# Side-chain substitutions in a minibinder against a class I SAM-dependent methyltransferase

A tryptophan in a helix near the N-terminus is the most distinctive residue of this site on the target, a class I SAM-dependent methyltransferase. Polar and charged side chains flank it, and the site also takes in histidines and a Gly-Pro-Pro loop. All structures and binding effects here are computed predictions, not measurements.

Target sequence: MNQWDERYSKEDYHYGTEPNDFLRDHAASLLKHGKQPANILCLADGEGRNSVYLAKLGAHVTALDISQVGLQKAQRLAQAEQVVITTEWADLSQTELPEQAYDGVVMIFCHLPSAHRPFLYEQIVKTLKPGGWFLAECYTPAQLGRGTGGPPSADLMLTAAEFNEAFQSFEVTHSQELVRSLHEGTGHTGAGAVCQFIAFKPA

Starting 78-residue minibinder: MLEPLDLSGLSPEQQAQYREIEAAYDRIEAGDPSVTAEDAEDAYRRFYDLFKAIDNPEYREWFFWLGSYFEAEARRRR

In silico complex, binder last:
Amino acid sequence: MNQWDERYSKEDYHYGTEPNDFLRDHAASLLKHGKQPANILCLADGEGRNSVYLAKLGAHVTALDISQVGLQKAQRLAQAEQVVITTEWADLSQTELPEQAYDGVVMIFCHLPSAHRPFLYEQIVKTLKPGGWFLAECYTPAQLGRGTGGPPSADLMLTAAEFNEAFQSFEVTHSQELVRSLHEGTGHTGAGAVCQFIAFKPA
Amino acid sequence: MLEPLDLSGLSPEQQAQYREIEAAYDRIEAGDPSVTAEDAEDAYRRFYDLFKAIDNPEYREWFFWLGSYFEAEARRRR
Repeated sequence: MNQWDERYSKEDYHYGTEPNDFLRDHAASLLKHGKQPANILCLADGEGRNSVYLAKLGAHVTALDISQVGLQKAQRLAQAEQVVITTEWADLSQTELPEQAYDGVVMIFCHLPSAHRPFLYEQIVKTLKPGGWFLAECYTPAQLGRGTGGPPSADLMLTAAEFNEAFQSFEVTHSQELVRSLHEGTGHTGAGAVCQFIAFKPA
Repeated sequence: MLEPLDLSGLSPEQQAQYREIEAAYDRIEAGDPSVTAEDAEDAYRRFYDLFKAIDNPEYREWFFWLGSYFEAEARRRR
């Protein structure tokens, strides 16, 4: 049992059951971009709030997380919402993803050490179909000291510049850093310094 | 590097324990090739003992992230 299993062990959903607002704002448009139903991969999905939301919009969703407890809660949420998702355990620092399998990849508040992020980015590029999209929202180093969530090191946080570099061959349609209100259960609350990113793999 | 943590609420012994844990984090973050799985697991164990002893909500999120970090780094080295 890892620390995430312990965090998710309570009956209550630590990050709530509503989707991330950035994902919510863009999901309908993104899901219509390619062939439907869209095949979507959610990275570090946790308790299922984002994957279940996308499934409710008609996507075929695979959710990856390092916590089996979190994935079990995601399946219970899917059942309660009368949708189907596929859940798989994965350590994203070491997991190879299938080639050209997904129309979209979602990465919401997934904070790996900087040493392991290049591997993850390569896997995201690999697993996207031509014309597929990547959407992310994560804390930036400006989050340090705010007390409203996130890891205690800039090394574990991401920037828009880092995404622009990693996906420089993609068509970037959204790339910004901002402070915004977060309302995601008890885990992400209050003003948060985030980066938001959307980019499309060349056709 | 970890964000500086206000240690004034900790005993001198707990502060010293935290500084050892912080040093372990710095070695791993720097990519020190001499850090073994056992070193990372030891850091996790020391961190867990400190977290349980403090049991202060103000430090809870901080200790969660460090524990998760050391556990993952130990696993990766096995």

That tryptophan is target Trp4, and the binder meets it with helix 3. Every substitution is in the binder, and each variant is compared with the baseline, meaning the best design so far.

## M1G

Swap in M1G and the design is predicted to bind more strongly, becoming the baseline. This N-terminal loop residue hydrogen-bonds to target Ser153 through its backbone, which glycine does just as methionine does. The contacts don't explain the gain.

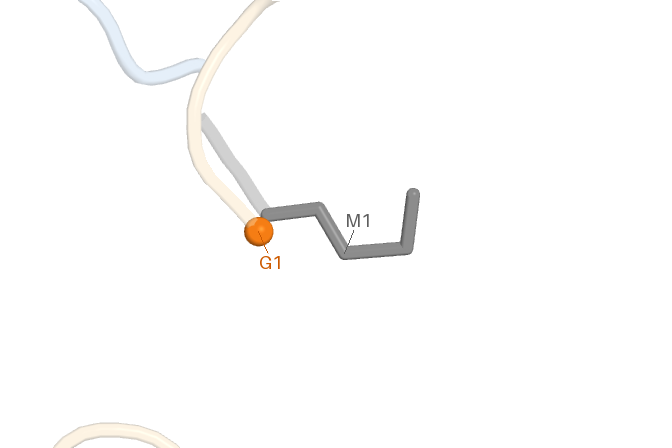
M1G, with the old side chain gray and the new residue orange; target residues, blue in close-ups, are too distant to appear here. The close-ups each come from a single predicted structure, whose polar contacts are dashed; the description keeps to bonds found in a majority of the models.

## R76K

The sequence containing R76K is predicted to bind far more loosely and is dropped. Binder Arg76, on helix 3, hydrogen-bonds to target Ser93 and lies against Ser93 and His116. With lysine, no reliable complex emerges. Positive charge alone seems insufficient, and arginine's broad, flat end may be what lysine lacks.

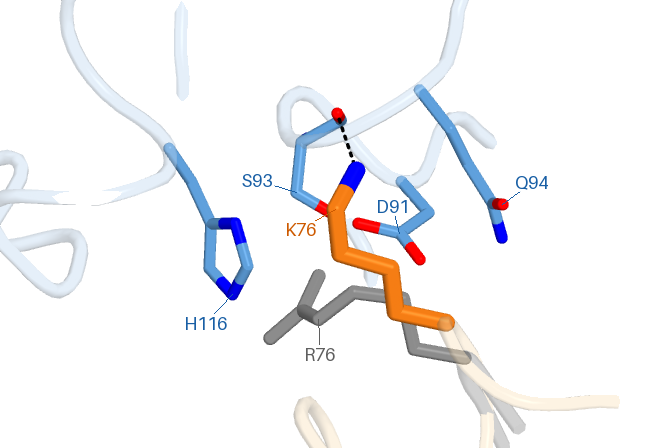
R76K with target Asp91, Ser93, Gln94 and His116.

## F64R/W65D

One would expect F64R/W65D to bind much more weakly than the baseline, which stays. On helix 3, Phe64 covers target Gln3, Trp4 and Arg7, while Trp65 meets target Trp4, His111 and Gly150 through Pro152, hydrogen-bonding to the Gly150 backbone. The variant cannot be placed with confidence, plausibly because charged groups replace aromatic packing surfaces.

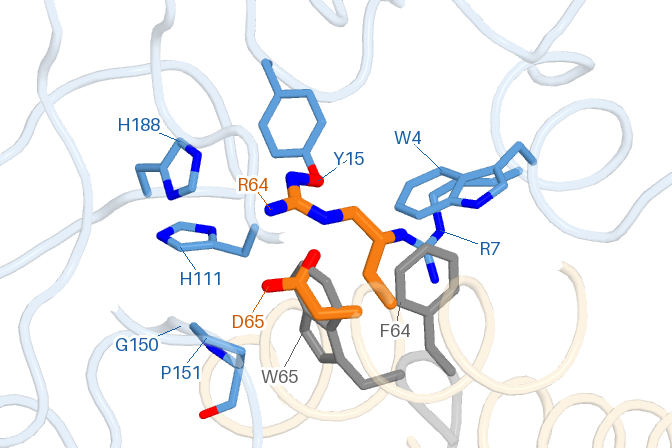
F64R/W65D with target residues including Trp4, Arg7, His111 and Gly150.

## L2I/R76T

Swap in L2I/R76T and predicted binding weakens, so neither is kept. Binder position 2 only grazes target Pro152 and Ser153 either way. Thr76 still touches target His116 but no longer reaches Ser93, and binder Ser68 loses its hydrogen bond to target Trp4. Threonine may be too small, though it isn't tested alone.

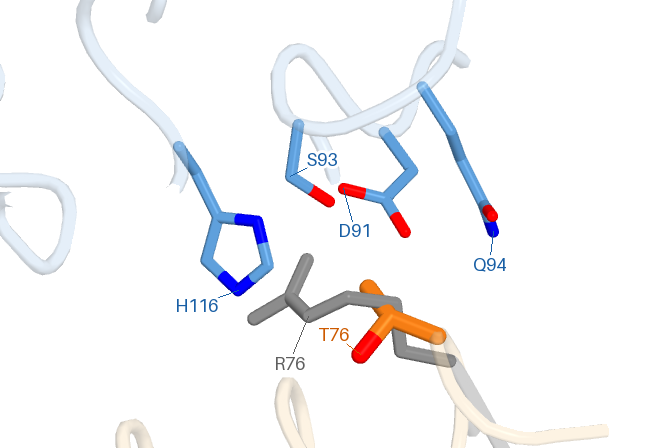
R76T with target Asp91, Ser93, Gln94 and His116.

## F64Y/R76H

The sequence containing F64Y/R76H is computed to bind more loosely and is set aside. Binder Tyr64 keeps target Gln3 and Arg7 but loses Trp4, perhaps because the hydroxyl shifts the ring. Binder His76 hydrogen-bonds to target His116 instead of Ser93, and binder Glu71 loses its bond to the target Gln3 backbone. Either substitution could be responsible.

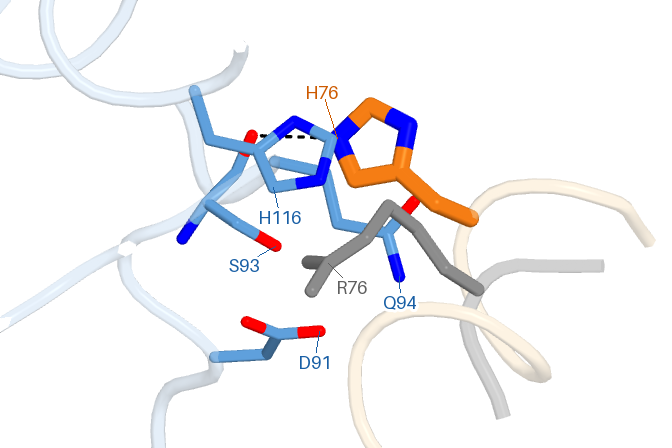
R76H with target Asp91, Ser93, Gln94 and His116.

## F51K/S68Y

One would expect F51K/S68Y to bind more tightly, and both substitutions enter the baseline. On helix 2, Phe51 has no consistent target contact, whereas Lys51 forms a salt bridge with target Glu6 and a hydrogen bond with Gln3. A long, positive side chain suits that polar, acidic patch.

On helix 3, Tyr68 trades serine's hydrogen bond to target Trp4 for one to the His111 backbone, and rests against target Gln3, Trp4, His111 and Pro113. Since the substitutions arrive together, neither can claim the gain.

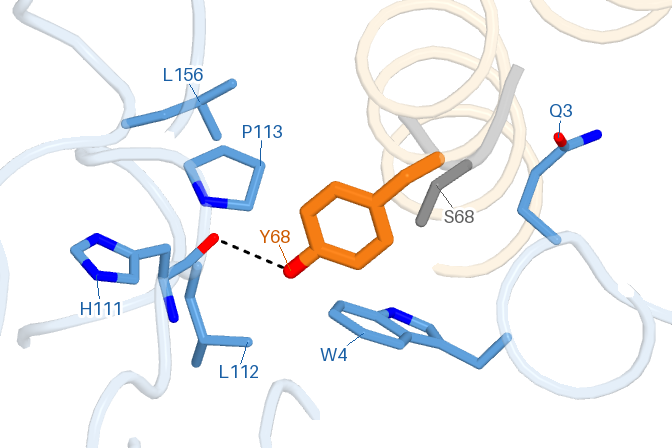
S68Y with target residues including Gln3, Trp4, His111 and Pro113.

## Y44K/E71K/R75S/R76S

Swap in Y44K/E71K/R75S/R76S and the modelled binder ends up far weaker, leaving the baseline unchanged. Binder Tyr44 only brushes target Gln3, but Glu71 hydrogen-bonds to it. Binder Arg75 pairs with target Asp91, and binder Arg76 engages target Ala115 and His116. No dependable bound structure remains, probably because so much of helix 3's end changes at once.

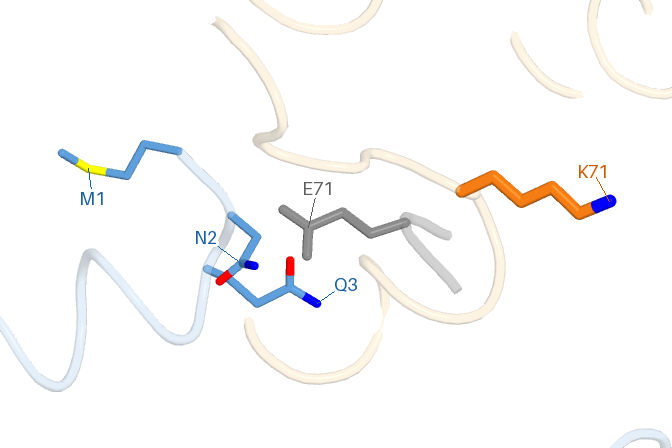
E71K with target Met1, Asn2 and Gln3.

## E3I/Y44N/K51S/W65Y

The sequence containing E3I/Y44N/K51S/W65Y is predicted to bind far more loosely and is discarded. Binder Ile3 preserves the loop's contacts, and position 44 has little to lose. Ser51, however, gives up target Gln3 and Glu6, while binder Tyr65 loses target His111 and the hydrogen bond to Gly150. Those losses are the likeliest causes.

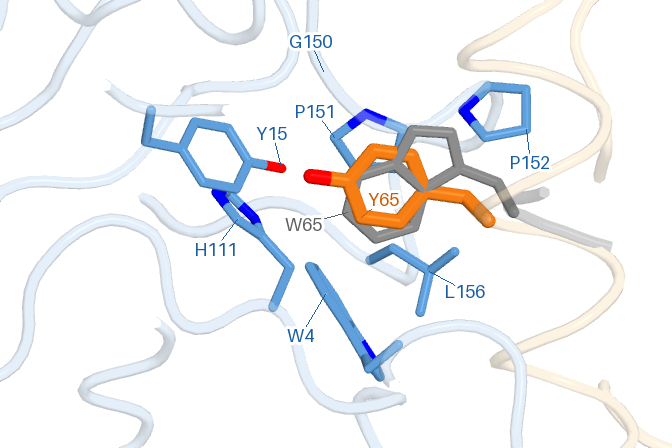
W65Y with target residues including Trp4, His111, Gly150 and Pro152.

## W62Y/W65I

One would expect W62Y/W65I to bind much more weakly, so it isn't kept. Both binder tryptophans lie against target Pro152, and without them the binder finds no convincing placement. Proline rings pack well on aromatic faces, so the smaller replacements probably cover this loop poorly.

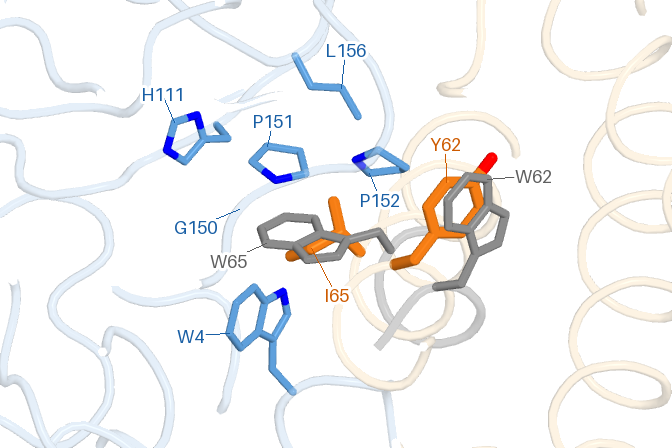
W62Y/W65I with target residues including Trp4, Pro151 and Pro152.

## I21G/R76F

Swap in I21G/R76F and the prediction is a stronger binder, which becomes the baseline. Position 21, in helix 1, makes no lasting target contact either way. Binder Phe76 gives up arginine's hydrogen bond to the target Ala115 backbone but stays against His116, whose ring may suit an aromatic partner.

Binder Glu29 also leaves target Asp155, easing a like-charge encounter while losing a hydrogen bond to target Ser153. That shift could contribute too, and neither substitution is isolated.

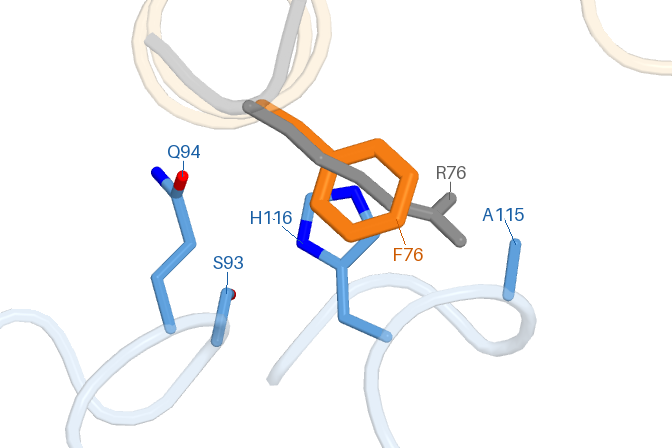
R76F with target Ser93, Gln94, Ala115 and His116.

## Y48K/A72I

The sequence containing Y48K/A72I has about the same predicted affinity and isn't adopted. Position 48, on helix 2, only skims the target's N-terminal region with either residue. On helix 3, Ile72 touches target Pro113 just as alanine does, so its added bulk appears to buy little.

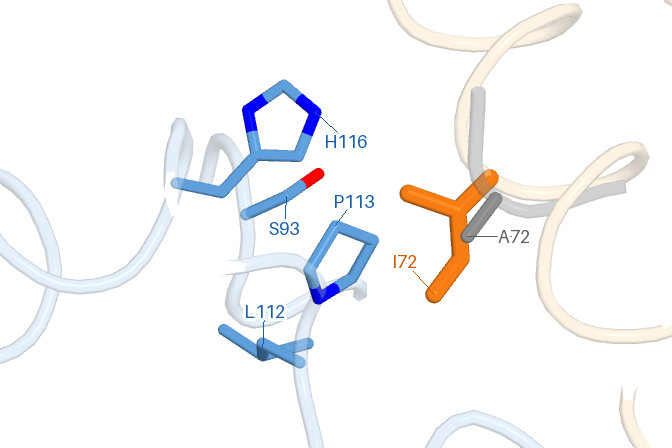
A72I with target Ser93, Leu112, Pro113 and His116.

## W65F

One would expect W65F to bind more weakly, so tryptophan stays. Phenylalanine touches the same target residues, Trp4 and Gly150 through Pro152, but binder Glu3 loses its backbone hydrogen bond with target Pro152. This single substitution isolates a preference for tryptophan, whose larger ring presumably fills the space better.

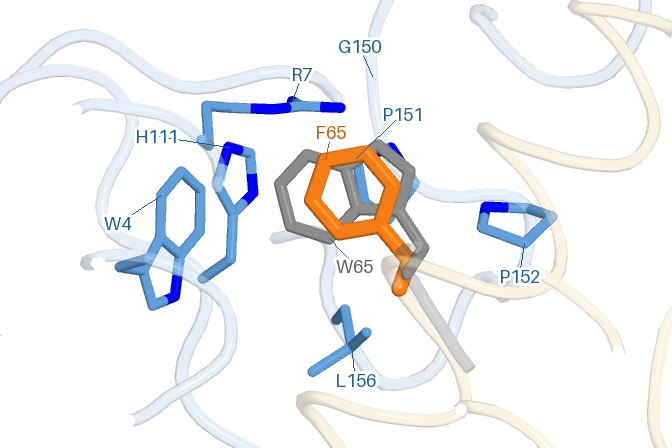
W65F with target residues including Trp4, Gly150, Pro151 and Pro152.

## Y44A/Y48K/I54V/N56D

Swap in Y44A/Y48K/I54V/N56D and computed binding strengthens, so all four carry forward. Binder Ala44 loses tyrosine's contact with target Gln3. The binder's Lys48 remains peripheral, and its loop positions 54 and 56 stay off the interface. Elsewhere, binder Trp65 gains packing with target His111, as does binder Glu71 with target Gln3, while other contacts lapse. The effect may be indirect, as the contacts offer no clear cause.

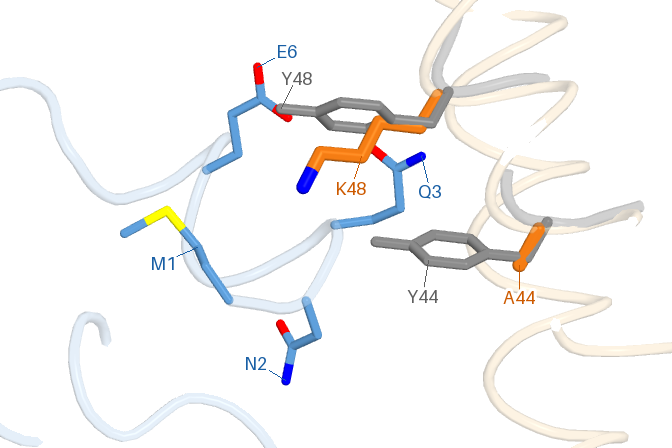
Y44A/Y48K with target Met1, Asn2, Gln3 and Glu6.

## F64R/F76K

The sequence containing F64R/F76K is predicted to bind far more loosely and is dropped. It removes the rings lying against target Trp4 and His116, and no trustworthy complex results. Binder Arg64 would also put a positive charge beside target Arg7, which may compound the lost packing.

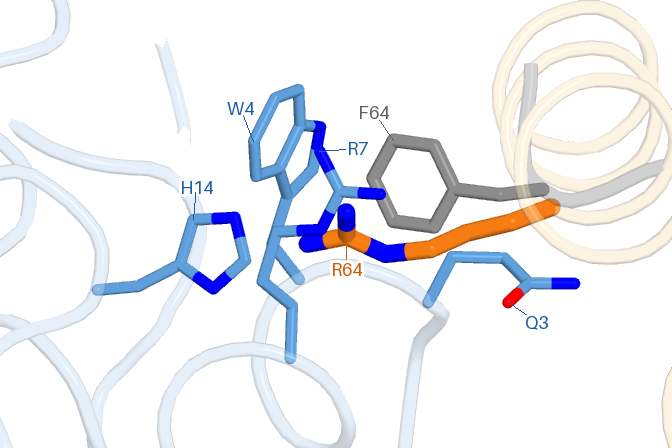
F64R laid onto the earlier design's pose, with target Gln3, Trp4, Arg7 and His14.

## Y68D

One would expect Y68D to bind about as tightly as the baseline, which keeps tyrosine. Binder Asp68 loses both packing and hydrogen bonding with target His111, but stays against Gln3 and Trp4 and gains a hydrogen bond to Trp4. The exchange seems roughly even, suggesting that this position can do without a ring.

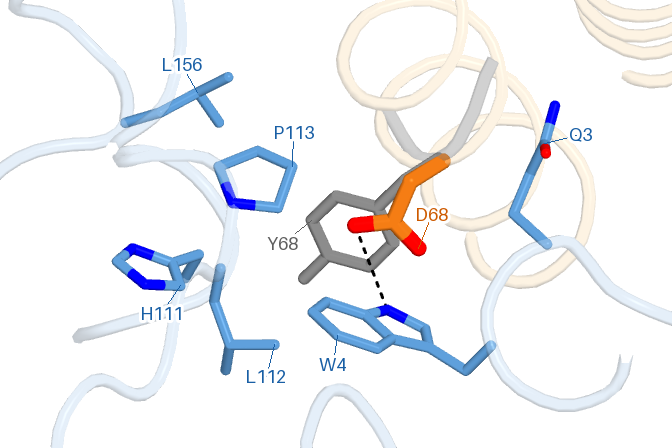
Y68D with target residues including Gln3, Trp4 and His111.

## W62I/F64S/W65F/F76Y

Swap in W62I/F64S/W65F/F76Y and predicted binding falls sharply, so the baseline holds. The original binder rings cover target Pro152, Trp4 and His116, among others, and the variant has no credible bound arrangement. W65F is already unfavorable alone, and stripping the rings from positions 62 and 64 probably deepens the loss.

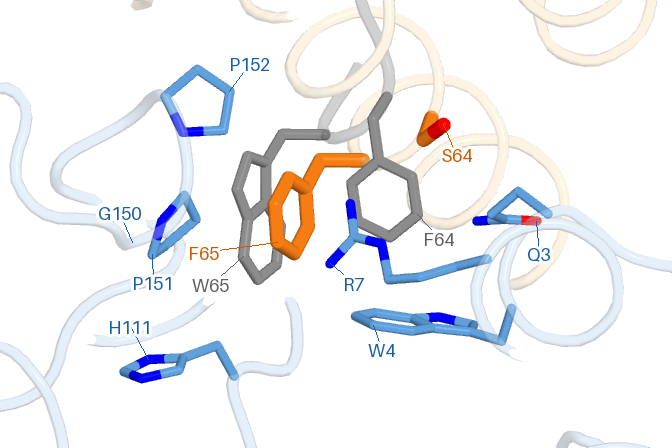
F64S/W65F with target residues including Gln3, Trp4, Arg7 and Pro152.

## L66V/E71D

The sequence containing L66V/E71D is modelled as binding more loosely and isn't kept. Both substitutions shorten helix 3 side chains. Val66 hardly reaches target Pro152, where leucine sits snugly. Asp71 only grazes target Asn2 and Gln3, losing glutamate's hydrogen bond to the Gln3 backbone. With the chemistry conserved, reach is the likely problem.

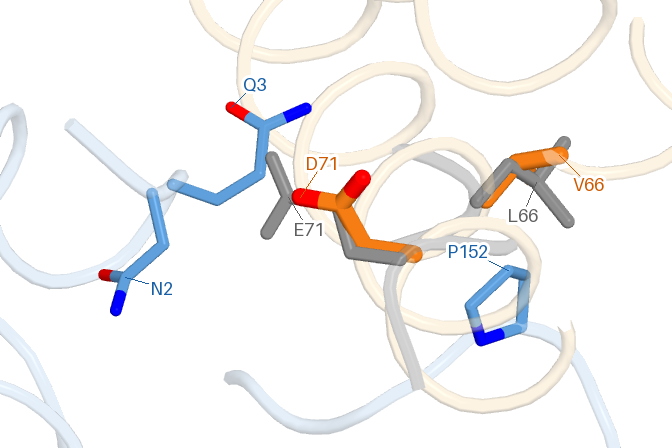
L66V/E71D with target Asn2, Gln3 and Pro152.

## E3V/Y25E

One would expect E3V/Y25E to bind more weakly, and it is set aside. Binder Val3 retains the contact with target Leu144 and the backbone hydrogen bond with Pro152. On helix 1, Glu25 loses tyrosine's hydrogen bond to target Ser153 and brings a negative charge toward Asp155. That makes Y25E the likelier cause, though it isn't tested separately.

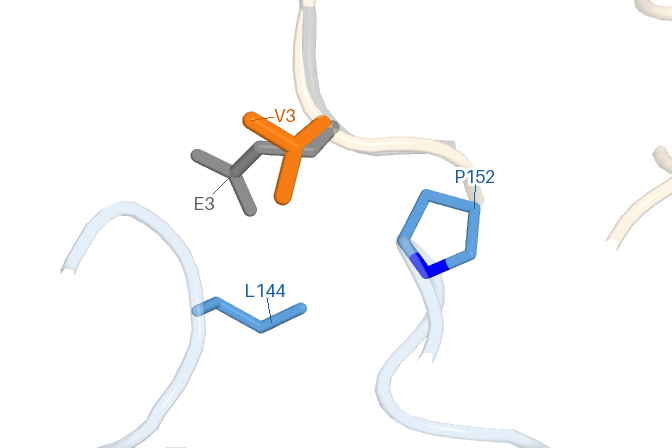
E3V with target Leu144 and Pro152.

## The final design and what the target wants

The best design overall carries M1G/I21G/Y44A/Y48K/F51K/I54V/N56D/S68Y/R76F. It is predicted to bind far more tightly than the starting design, with a confidently modelled interface.

Final sequence: GLEPLDLSGLSPEQQAQYREGEAAYDRIEAGDPSVTAEDAEDAARRFKDLKKAVDDPEYREWFFWLGYYFEAEARFRR

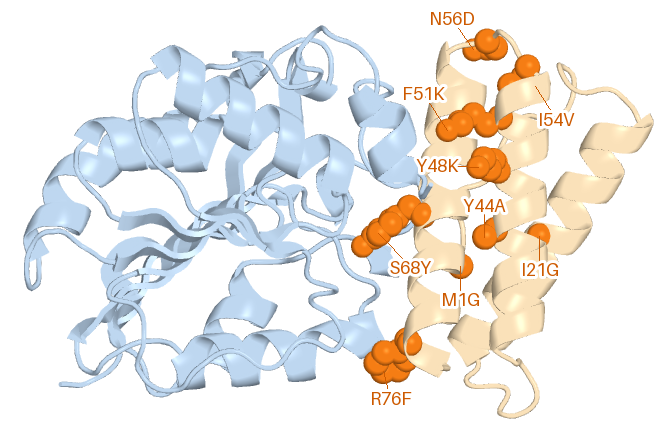
The final complex, with the target pale blue, the binder pale orange and side chains that differ from the start as orange spheres.

The predictions favor an aromatic face on binder helix 3. The clearest preference is tryptophan at position 65, set between target Trp4, His111 and the Gly150 to Pro152 loop, where even phenylalanine falls short. Binder Phe64 covers target Trp4 and Arg7, and binder Trp62 covers target Pro152, although the evidence for both comes from combined substitutions. At position 76, a broad, flat side chain appears to suit target His116, with phenylalanine in the best design.

Around that core, the favored design has side chains long enough to reach their partners. Binder Lys51, Glu61 and Arg75 pair with target Glu6, Arg7 and Asp91, respectively. Binder Glu71 and Tyr25 hydrogen-bond to target Gln3 and Ser153, and binder Leu66 reaches target Pro152. Binder positions 68 and 72 look more tolerant, and position 3 keeps its backbone hydrogen bond with different side chains.

The predictions argue against replacing the core aromatics with small or charged residues, putting lysine at position 76, or shortening positions 66 and 71 together. More tentatively, they favor keeping acidic side chains away from target Asp155.